# Side-chain replacements in a minibinder against arsenate reductase

This site on arsenate reductase poses a problem of mixed chemistry. Small aliphatic side chains lie among acids, amides and a lysine, so a binder must cover nonpolar surface while accommodating groups that would otherwise be solvated by water. All structures and statements about binding here come from computation, and none from experiment.

Target sequence: MLIYGLKNCDKCRAARKVLQSAEFVDIREVPLSVTALAKLIETYGDAIVNKKSTTWRSLPEIDRQLPLIELLQAYPALMKRPIIKDQNGNFSVGWTAQIIEKFQSF

Starting binder sequence: NREELLREQRELQAAIAILVRREARVQEAFDELMRSGQMTPEVRRLRFRMARIFNRLYRRLFRRLREVRQQLAQQ

Co-folded model of the target and the binder:
């Protein structure tokens, strides 16, 4: 089981506390694969992008118009966090009440 | 020049498709090592290096693809 996120993210720390055996991957150090990004985009569309971030607001307008796969490959910090890959290879995004309940039953 | 740009666009798309398939195979290999309990510090460092190599190649290919698309749109 893998947790993708940032070391200084509160939700990422909360997920790691519940999923203590999961490997943590900092997405700035180890980028998500393009295949993983494609699966996430298929499921979530642009909802996976944190458009409230300073990074989003500082982007050139032409970059805001990029296809999502290219945008997130170029700017991984725009992704909402954490991203959890379970034993079956299924992804979840965020640390919502639904996600917490799902993983606390393990 | 337009025909050359269209050819380059197709070649870039084909190169990206090959890179995606290669990355998927590498990711599957690391996933198997993780499932079998073989994620040593050395294997984790290799995964880091491979991820950065793929990222550099994707950045180069996608950057050129965007340039070609912009040049075609100006015609």
């Amino acid at each position: 089981m893998l947790i993708y996120g940032l070391k200084n993210c509160d939700k990422c720390r909360a997920a790691r506390k519940v999923l203590q055996s999961a490997e943590f991957v900092d997405i700035r150090e180890v980028p998500l694969s393009v295949t993983a990004l494609a699966k996430l985009i298929e499921t979530y569309g642009d909802a996976i992008v944190n458009k409230k971030s300073t990074t989003w607001r500082s982007l050139p307008e032409i970059d805001r118009q990029l296809p999502l796969i290219e945008l997130l490959q170029a700017y991984p910090a725009l992704m909402k966090r954490p991203i959890i890959k379970d034993q079956n290879g299924n992804f979840s995004v965020g640390w919502t009440a639904q996600i917490i309940e799902k993983f606390q039953s393990f | 020049n337009r025909e050359e740009l269209l050819r380059e666009q197709r070649e870039l798309q084909a190169a990206i498709a090959i890179l995606v398939r290669r990355e998927a195979r590498v990711q599957e290999a690391f996933d198997e090592l993780m499932r079998s309990g073989q994620m040593t510090p050395e294997v984790r460092r290799l995964r880091f290096r491979m991820a950065r190599i793929f990222n550099r190649l994707y950045r180069r290919l996608f950057r050129r693809l965007r340039e070609v698309r912009q040049q075609l749109a100006q015609q």

The 75-residue binder meets the target with two helices. Each mutant is made from, and compared with, the best design so far, called the template.

## 1. Arginine 59 to serine

Binder Arg59, in helix 2, rests against target Ala74 and hydrogen-bonds to its backbone. Once serine takes its place, binding is expected to increase relative to the starting design. Ser59 hydrogen-bonds to target Gln73 instead, and the smaller residue may fit more easily here. The replacement is carried forward.

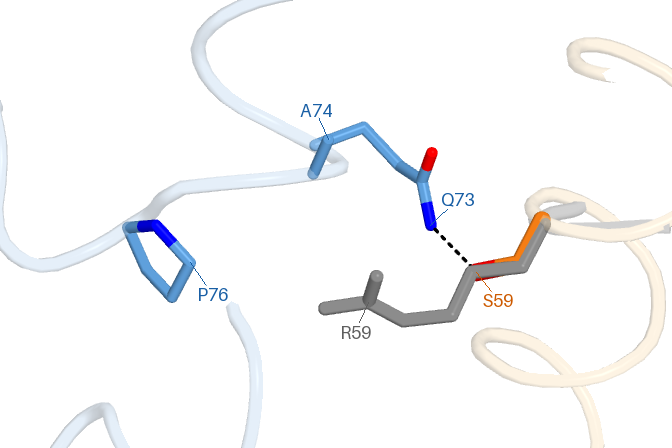
Arginine 59 to serine, with the old side chain in gray, the new one in orange, and target Gln73, Ala74 and Pro76 in blue. Each close-up shows one of several predicted models, with close polar atoms joined by dashes; some don't hold up in repeat predictions, and the text doesn't count them.

## 2. Phenylalanine 62 to tryptophan and arginine 66 to histidine

In helix 2, binder Phe62 lies against target Glu70 and Gln73, while binder Arg66 touches target Leu66 and pairs with Glu70. The predicted outcome is a large loss against the template. Trp62 adds target Val34 and Ile69 to its contacts, and His66 touches target Ile62 and Leu66 without the salt bridge. The larger ring may crowd the interface, but the two effects cannot be separated.

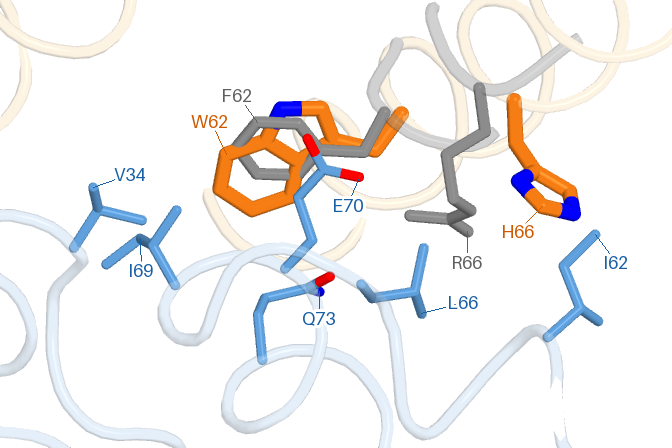
Phenylalanine 62 to tryptophan and arginine 66 to histidine, with target Val34, Ile62, Leu66, Ile69, Glu70 and Gln73.

## 3. Arginine 47 to glutamate

Binder Arg47, in helix 2, forms a salt bridge with target Glu23. Assuming the binder acquires glutamate here, the complex is predicted to be more stable. Glu47 pairs with target Lys85, binder Met34 shifts from target Leu2 to Lys85 and Gln87, and binder Arg35 reaches target Asn88. Because binder Arg44 already engages target Glu23, an acid probably complements the local charges better. Glu47 joins the template.

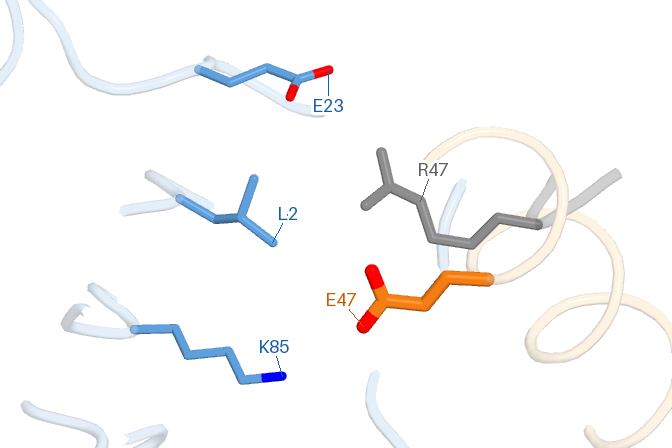
Arginine 47 to glutamate, with target Leu2, Glu23 and Lys85.

## 4. Serine 59 to valine

Binder Ser59 hydrogen-bonds to target Gln73. The valine mutant underperforms the template in modelled binding. Val59 only grazes Gln73, and the backbone hydrogen bond between binder Asn55 and that glutamine also disappears. A β-branched side chain may sit awkwardly in this helix and disturb its neighbors.

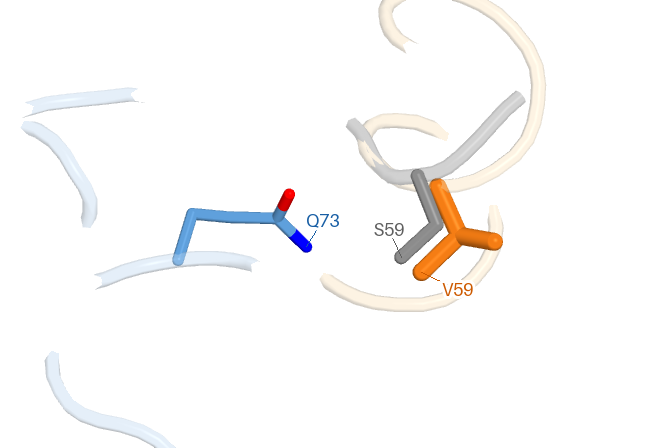
Serine 59 to valine, with target Gln73.

## 5. Glutamate 23 to lysine and arginine 52 to glutamate

Binder Glu23, in helix 1, touches target Ser33 and hydrogen-bonds to the backbone of target Val34. Binder Arg52, in helix 2, merely brushes target Glu29, Val30 and Pro31. Once both charges are reversed, binding is expected to fall sharply. The mutant cannot be placed reliably on the target. Lysine's inability to accept a backbone hydrogen bond is one possible cause, and repulsion between binder Glu52 and target Glu29 is another.

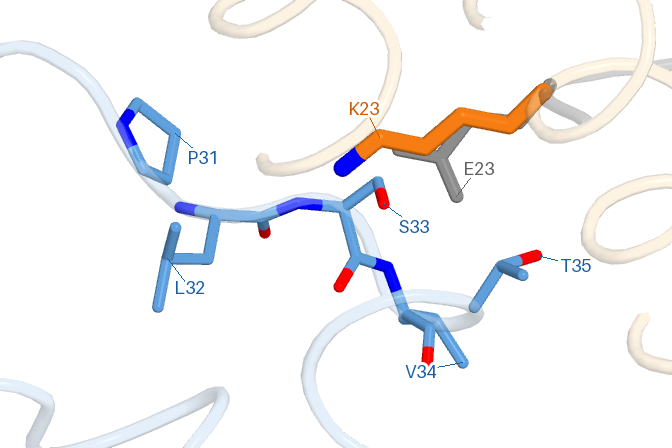
Glutamate 23 to lysine, laid onto the template's pose, with target Pro31, Leu32, Ser33, Val34 and Thr35.

## 6. Phenylalanine 48 to leucine and serine 59 to glutamine

Binder Phe48, in helix 2, covers target Leu2, Glu23, Val25 and Val30, while binder Ser59 bonds to target Gln73. Compared with the template, the computed result is a large loss. Leu48 retains only Val25, and Gln59 scarcely reaches Gln73. Leucine probably leaves a nonpolar patch underfilled, although this pair alone cannot establish the cause.

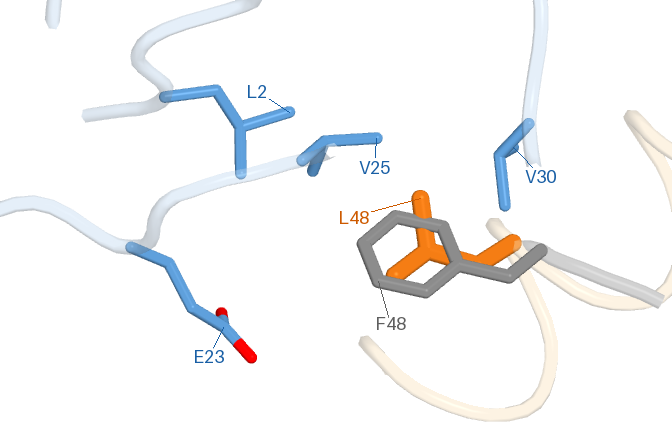
Phenylalanine 48 to leucine, with target Leu2, Glu23, Val25 and Val30.

## 7. Glutamate 47 to tyrosine

Binder Glu47 forms a salt bridge with target Lys85. If it becomes tyrosine, the complex is predicted to be less stable. Tyr47 makes only glancing contact with target Leu2, Tyr4 and Lys85, so the ring apparently offers too little packing to repay the lost charge pair.

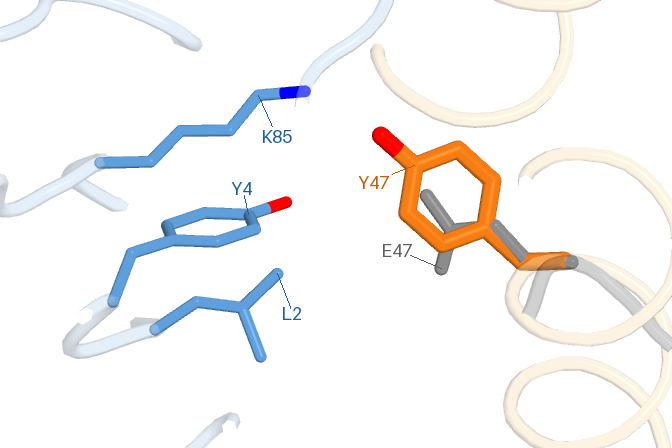
Glutamate 47 to tyrosine, with target Leu2, Tyr4 and Lys85.

## 8. Phenylalanine 62 to asparagine

Binder Phe62 lies across target Glu70 and Gln73. Carrying asparagine here, the binder falls far short of the template in predicted binding. Asn62 hardly meets either residue, and binder Asn55 loses its hydrogen bonds to Gln73. The ring likely covers the methylene groups of these polar side chains and helps hold the glutamine in place.

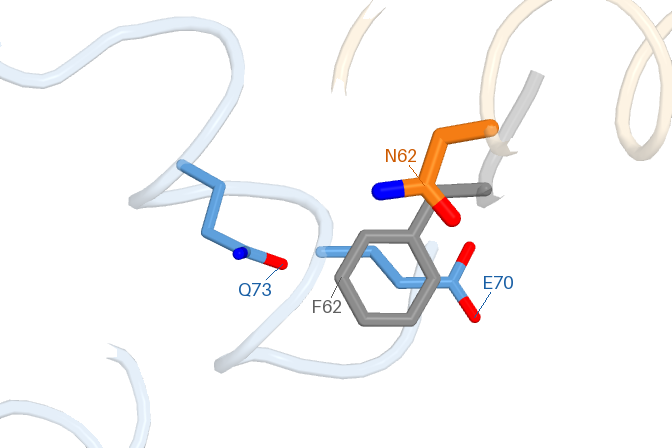
Phenylalanine 62 to asparagine, with target Glu70 and Gln73.

## 9. Glutamine 74 to alanine

Binder Gln74, at the end of helix 2, has no persistent contact with the target. With alanine in its place, binding is expected to stay level. Ala74 is equally uninvolved, which plausibly explains the result. The template keeps glutamine.

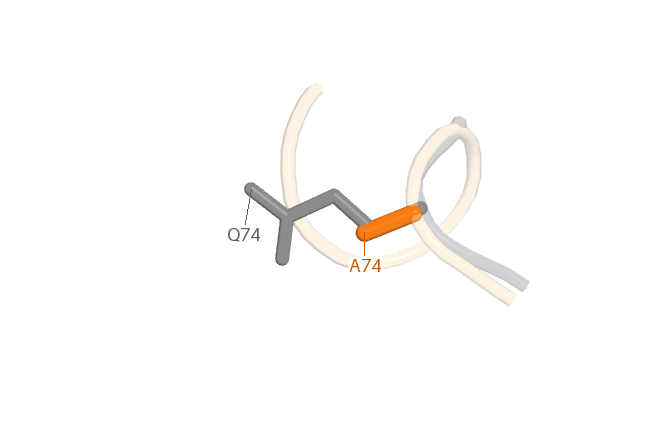
Glutamine 74 to alanine, with no target residue close enough to draw.

## 10. Arginine 66 to asparagine

Binder Arg66 touches target Leu66 and pairs with target Glu70. The predicted outcome for asparagine is neither gain nor loss, and the template stands. Asn66 keeps the leucine contact but forms no salt bridge, which may be dispensable because binder Arg69 also pairs with Glu70. This casts suspicion on the tryptophan in mutant 2, without clearing the histidine.

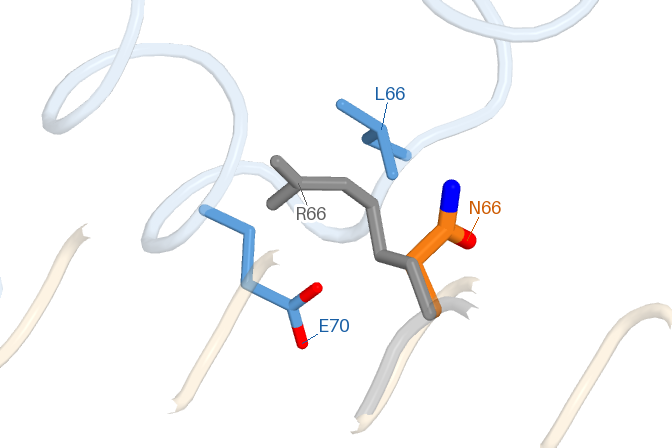
Arginine 66 to asparagine, with target Leu66 and Glu70.

## 11. Arginine 44 to asparagine and arginine 52 to lysine

Binder Arg44, in helix 2, contacts target Leu2 and pairs with target Glu23, while binder Arg52 skims target Glu29, Val30 and Pro31. Assuming both replacements, the modelled complex is less stable. Asn44 offers only a hydrogen bond to target Glu23, and Lys52 remains peripheral. The lost salt bridge and leucine contact seem the likelier cause, though neither replacement is tested alone.

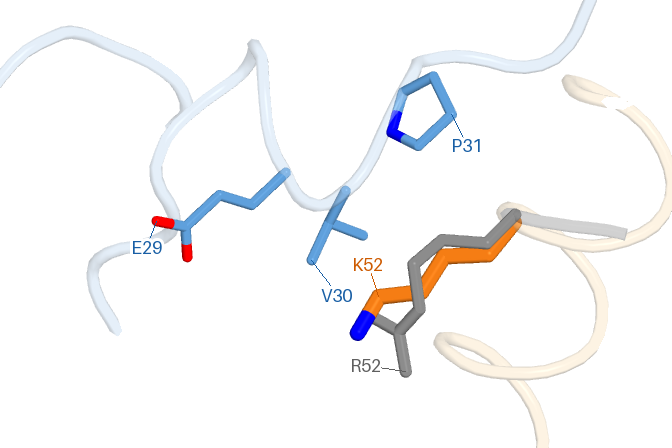
Arginine 52 to lysine, with target Glu29, Val30 and Pro31.

## 12. Glutamate 23 to arginine

Binder Glu23 sits against target Ser33 and bonds to the backbone of target Val34. The arginine mutant greatly underperforms the template in computed binding, and no dependable bound arrangement emerges. Val34 lies at the start of a target helix, where exposed backbone NH groups typically favor acceptors and negative charge. Arginine, like lysine, supplies neither, which probably accounts for the loss.

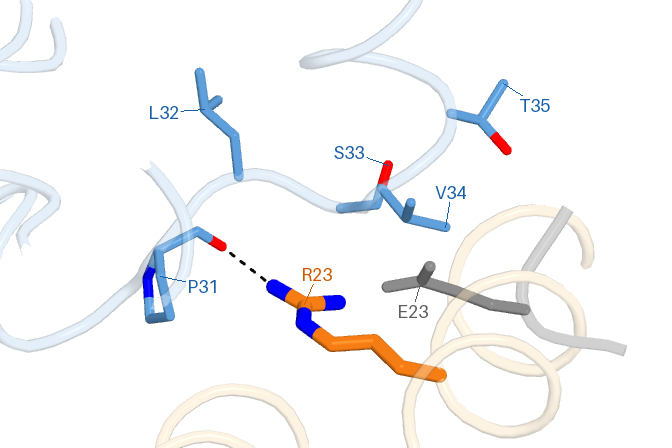
Glutamate 23 to arginine, with target Pro31, Leu32, Ser33, Val34 and Thr35.

## 13. Glutamate 23 to aspartate and glutamine 27 to valine

Binder Glu23 engages target Ser33 and Val34, while Gln27, a turn along helix 1, just brushes target Lys85. Once both are replaced, binding is expected to remain level, and neither change is kept. Asp23 bonds to the backbone of target Val34 and Thr35, Val27 rests on Thr35, and the backbone of binder Ala24 also bonds to that threonine. A shorter acid thus appears workable, at least alongside valine.

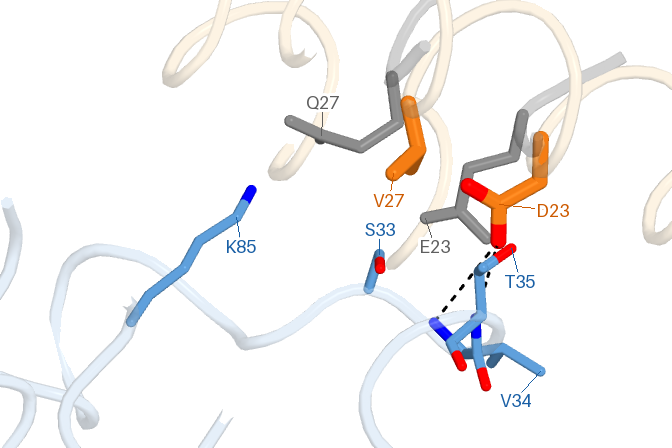
Glutamate 23 to aspartate and glutamine 27 to valine, with target Ser33, Val34, Thr35 and Lys85.

## 14. Glutamine 27 to valine and tyrosine 58 to phenylalanine

Binder Gln27 hardly reaches target Lys85, and Tyr58, in helix 2, contacts target Val34 and Gln73. Against the template, the predicted outcome is a gain. Val27 meets target Thr35, and Phe58 keeps only Val34. Binder Glu23 now also leans on Val34 and bonds to the backbone and side chain of Thr35. Closer seating around this helix end may explain the gain, but the credit belongs to the pair, and both are carried forward.

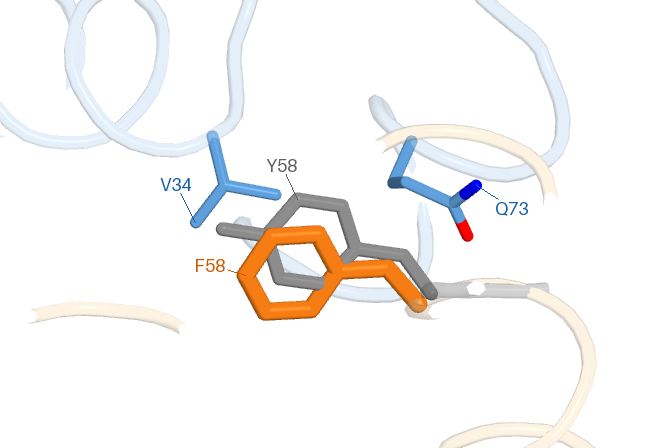
Tyrosine 58 to phenylalanine, with target Val34 and Gln73.

## 15. Glutamate 23 to leucine and phenylalanine 58 to methionine

Binder Glu23 hydrogen-bonds to target Val34 and Thr35, and binder Phe58 covers Val34. If the binder takes both replacements, the complex is predicted to be less stable. Leu23 touches target Ser33 and Thr35 without hydrogen bonding, Met58 still meets Val34, and binder Val27 loses Thr35. Nonpolar contact seems a poor substitute for the carboxylate's bonds, although methionine may contribute to the loss.

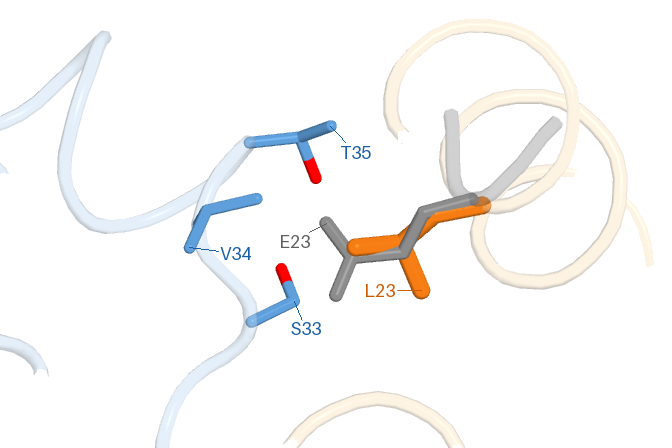
Glutamate 23 to leucine, with target Ser33, Val34 and Thr35.

## 16. Serine 59 to glutamine

Binder Ser59 bonds to target Gln73. The glutamine mutant matches the template in predicted binding, and serine stays. Gln59 makes little contact with Gln73, so the serine hydrogen bond appears dispensable, and valine's earlier penalty may reflect its shape. The result also implicates Leu48 in mutant 6, although the template has since changed.

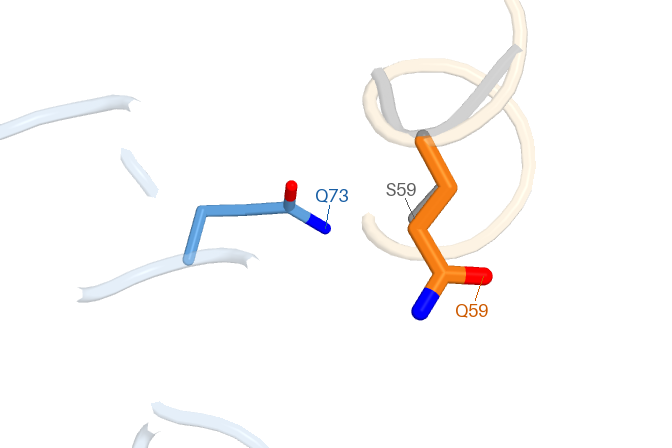
Serine 59 to glutamine, with target Gln73.

## 17. Methionine 34 to glutamine

Binder Met34, in helix 1, lies against target Gln87. Once glutamine is introduced, binding is expected to hold level. Gln34 preserves the contact and adds a hydrogen bond to Gln87, which may only repay the cost of removing water from the amides. Methionine is retained.

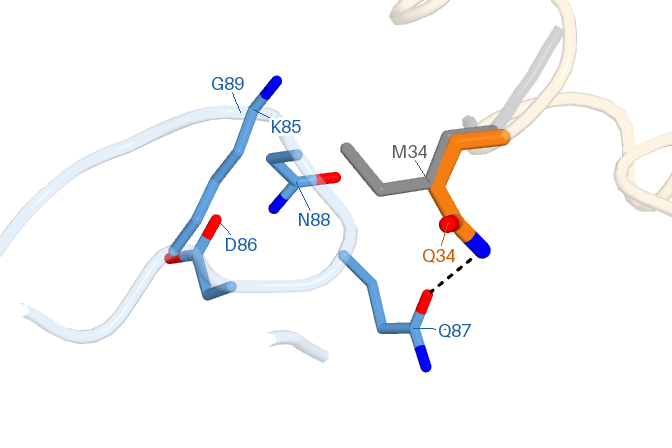
Methionine 34 to glutamine, with target Lys85, Asp86, Gln87, Asn88 and Gly89.

## What the predictions favor

The best design overall is mutant 14, whose predicted binding far exceeds that of the start. It combines glutamine 27 to valine, arginine 47 to glutamate, tyrosine 58 to phenylalanine and arginine 59 to serine, and its interface is modelled with confidence.

Final binder sequence: NREELLREQRELQAAIAILVRREARVVEAFDELMRSGQMTPEVRRLEFRMARIFNRLFSRLFRRLREVRQQLAQQ

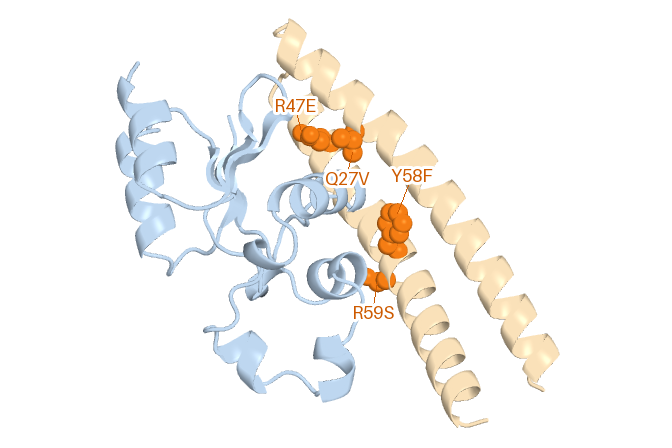
The final complex, with the target in pale blue, the binder in pale orange, and side chains that differ from the start as orange spheres.

The predictions favor an acid at binder position 23 to accept hydrogen bonds from target Val34 and Thr35, with binder Val27 and Phe58 together covering those same residues. They favor phenylalanine at position 62, against target Glu70 and Gln73, and probably at 48, over target Leu2, Val25 and Val30. Along the target's strands, they prefer glutamate at binder position 47 for target Lys85 and, less certainly, arginine at 44 for target Glu23.

Binder position 59 accepts serine or glutamine, while positions 34, 66 and 74 tolerate glutamine, asparagine and alanine, respectively. The predictions argue most strongly against a positive charge at 23 and asparagine at 62, and also disfavor arginine or tyrosine at 47 and arginine or valine at 59. On the less direct evidence of paired replacements, they discourage leucine at 23 or 48 and tryptophan at 62.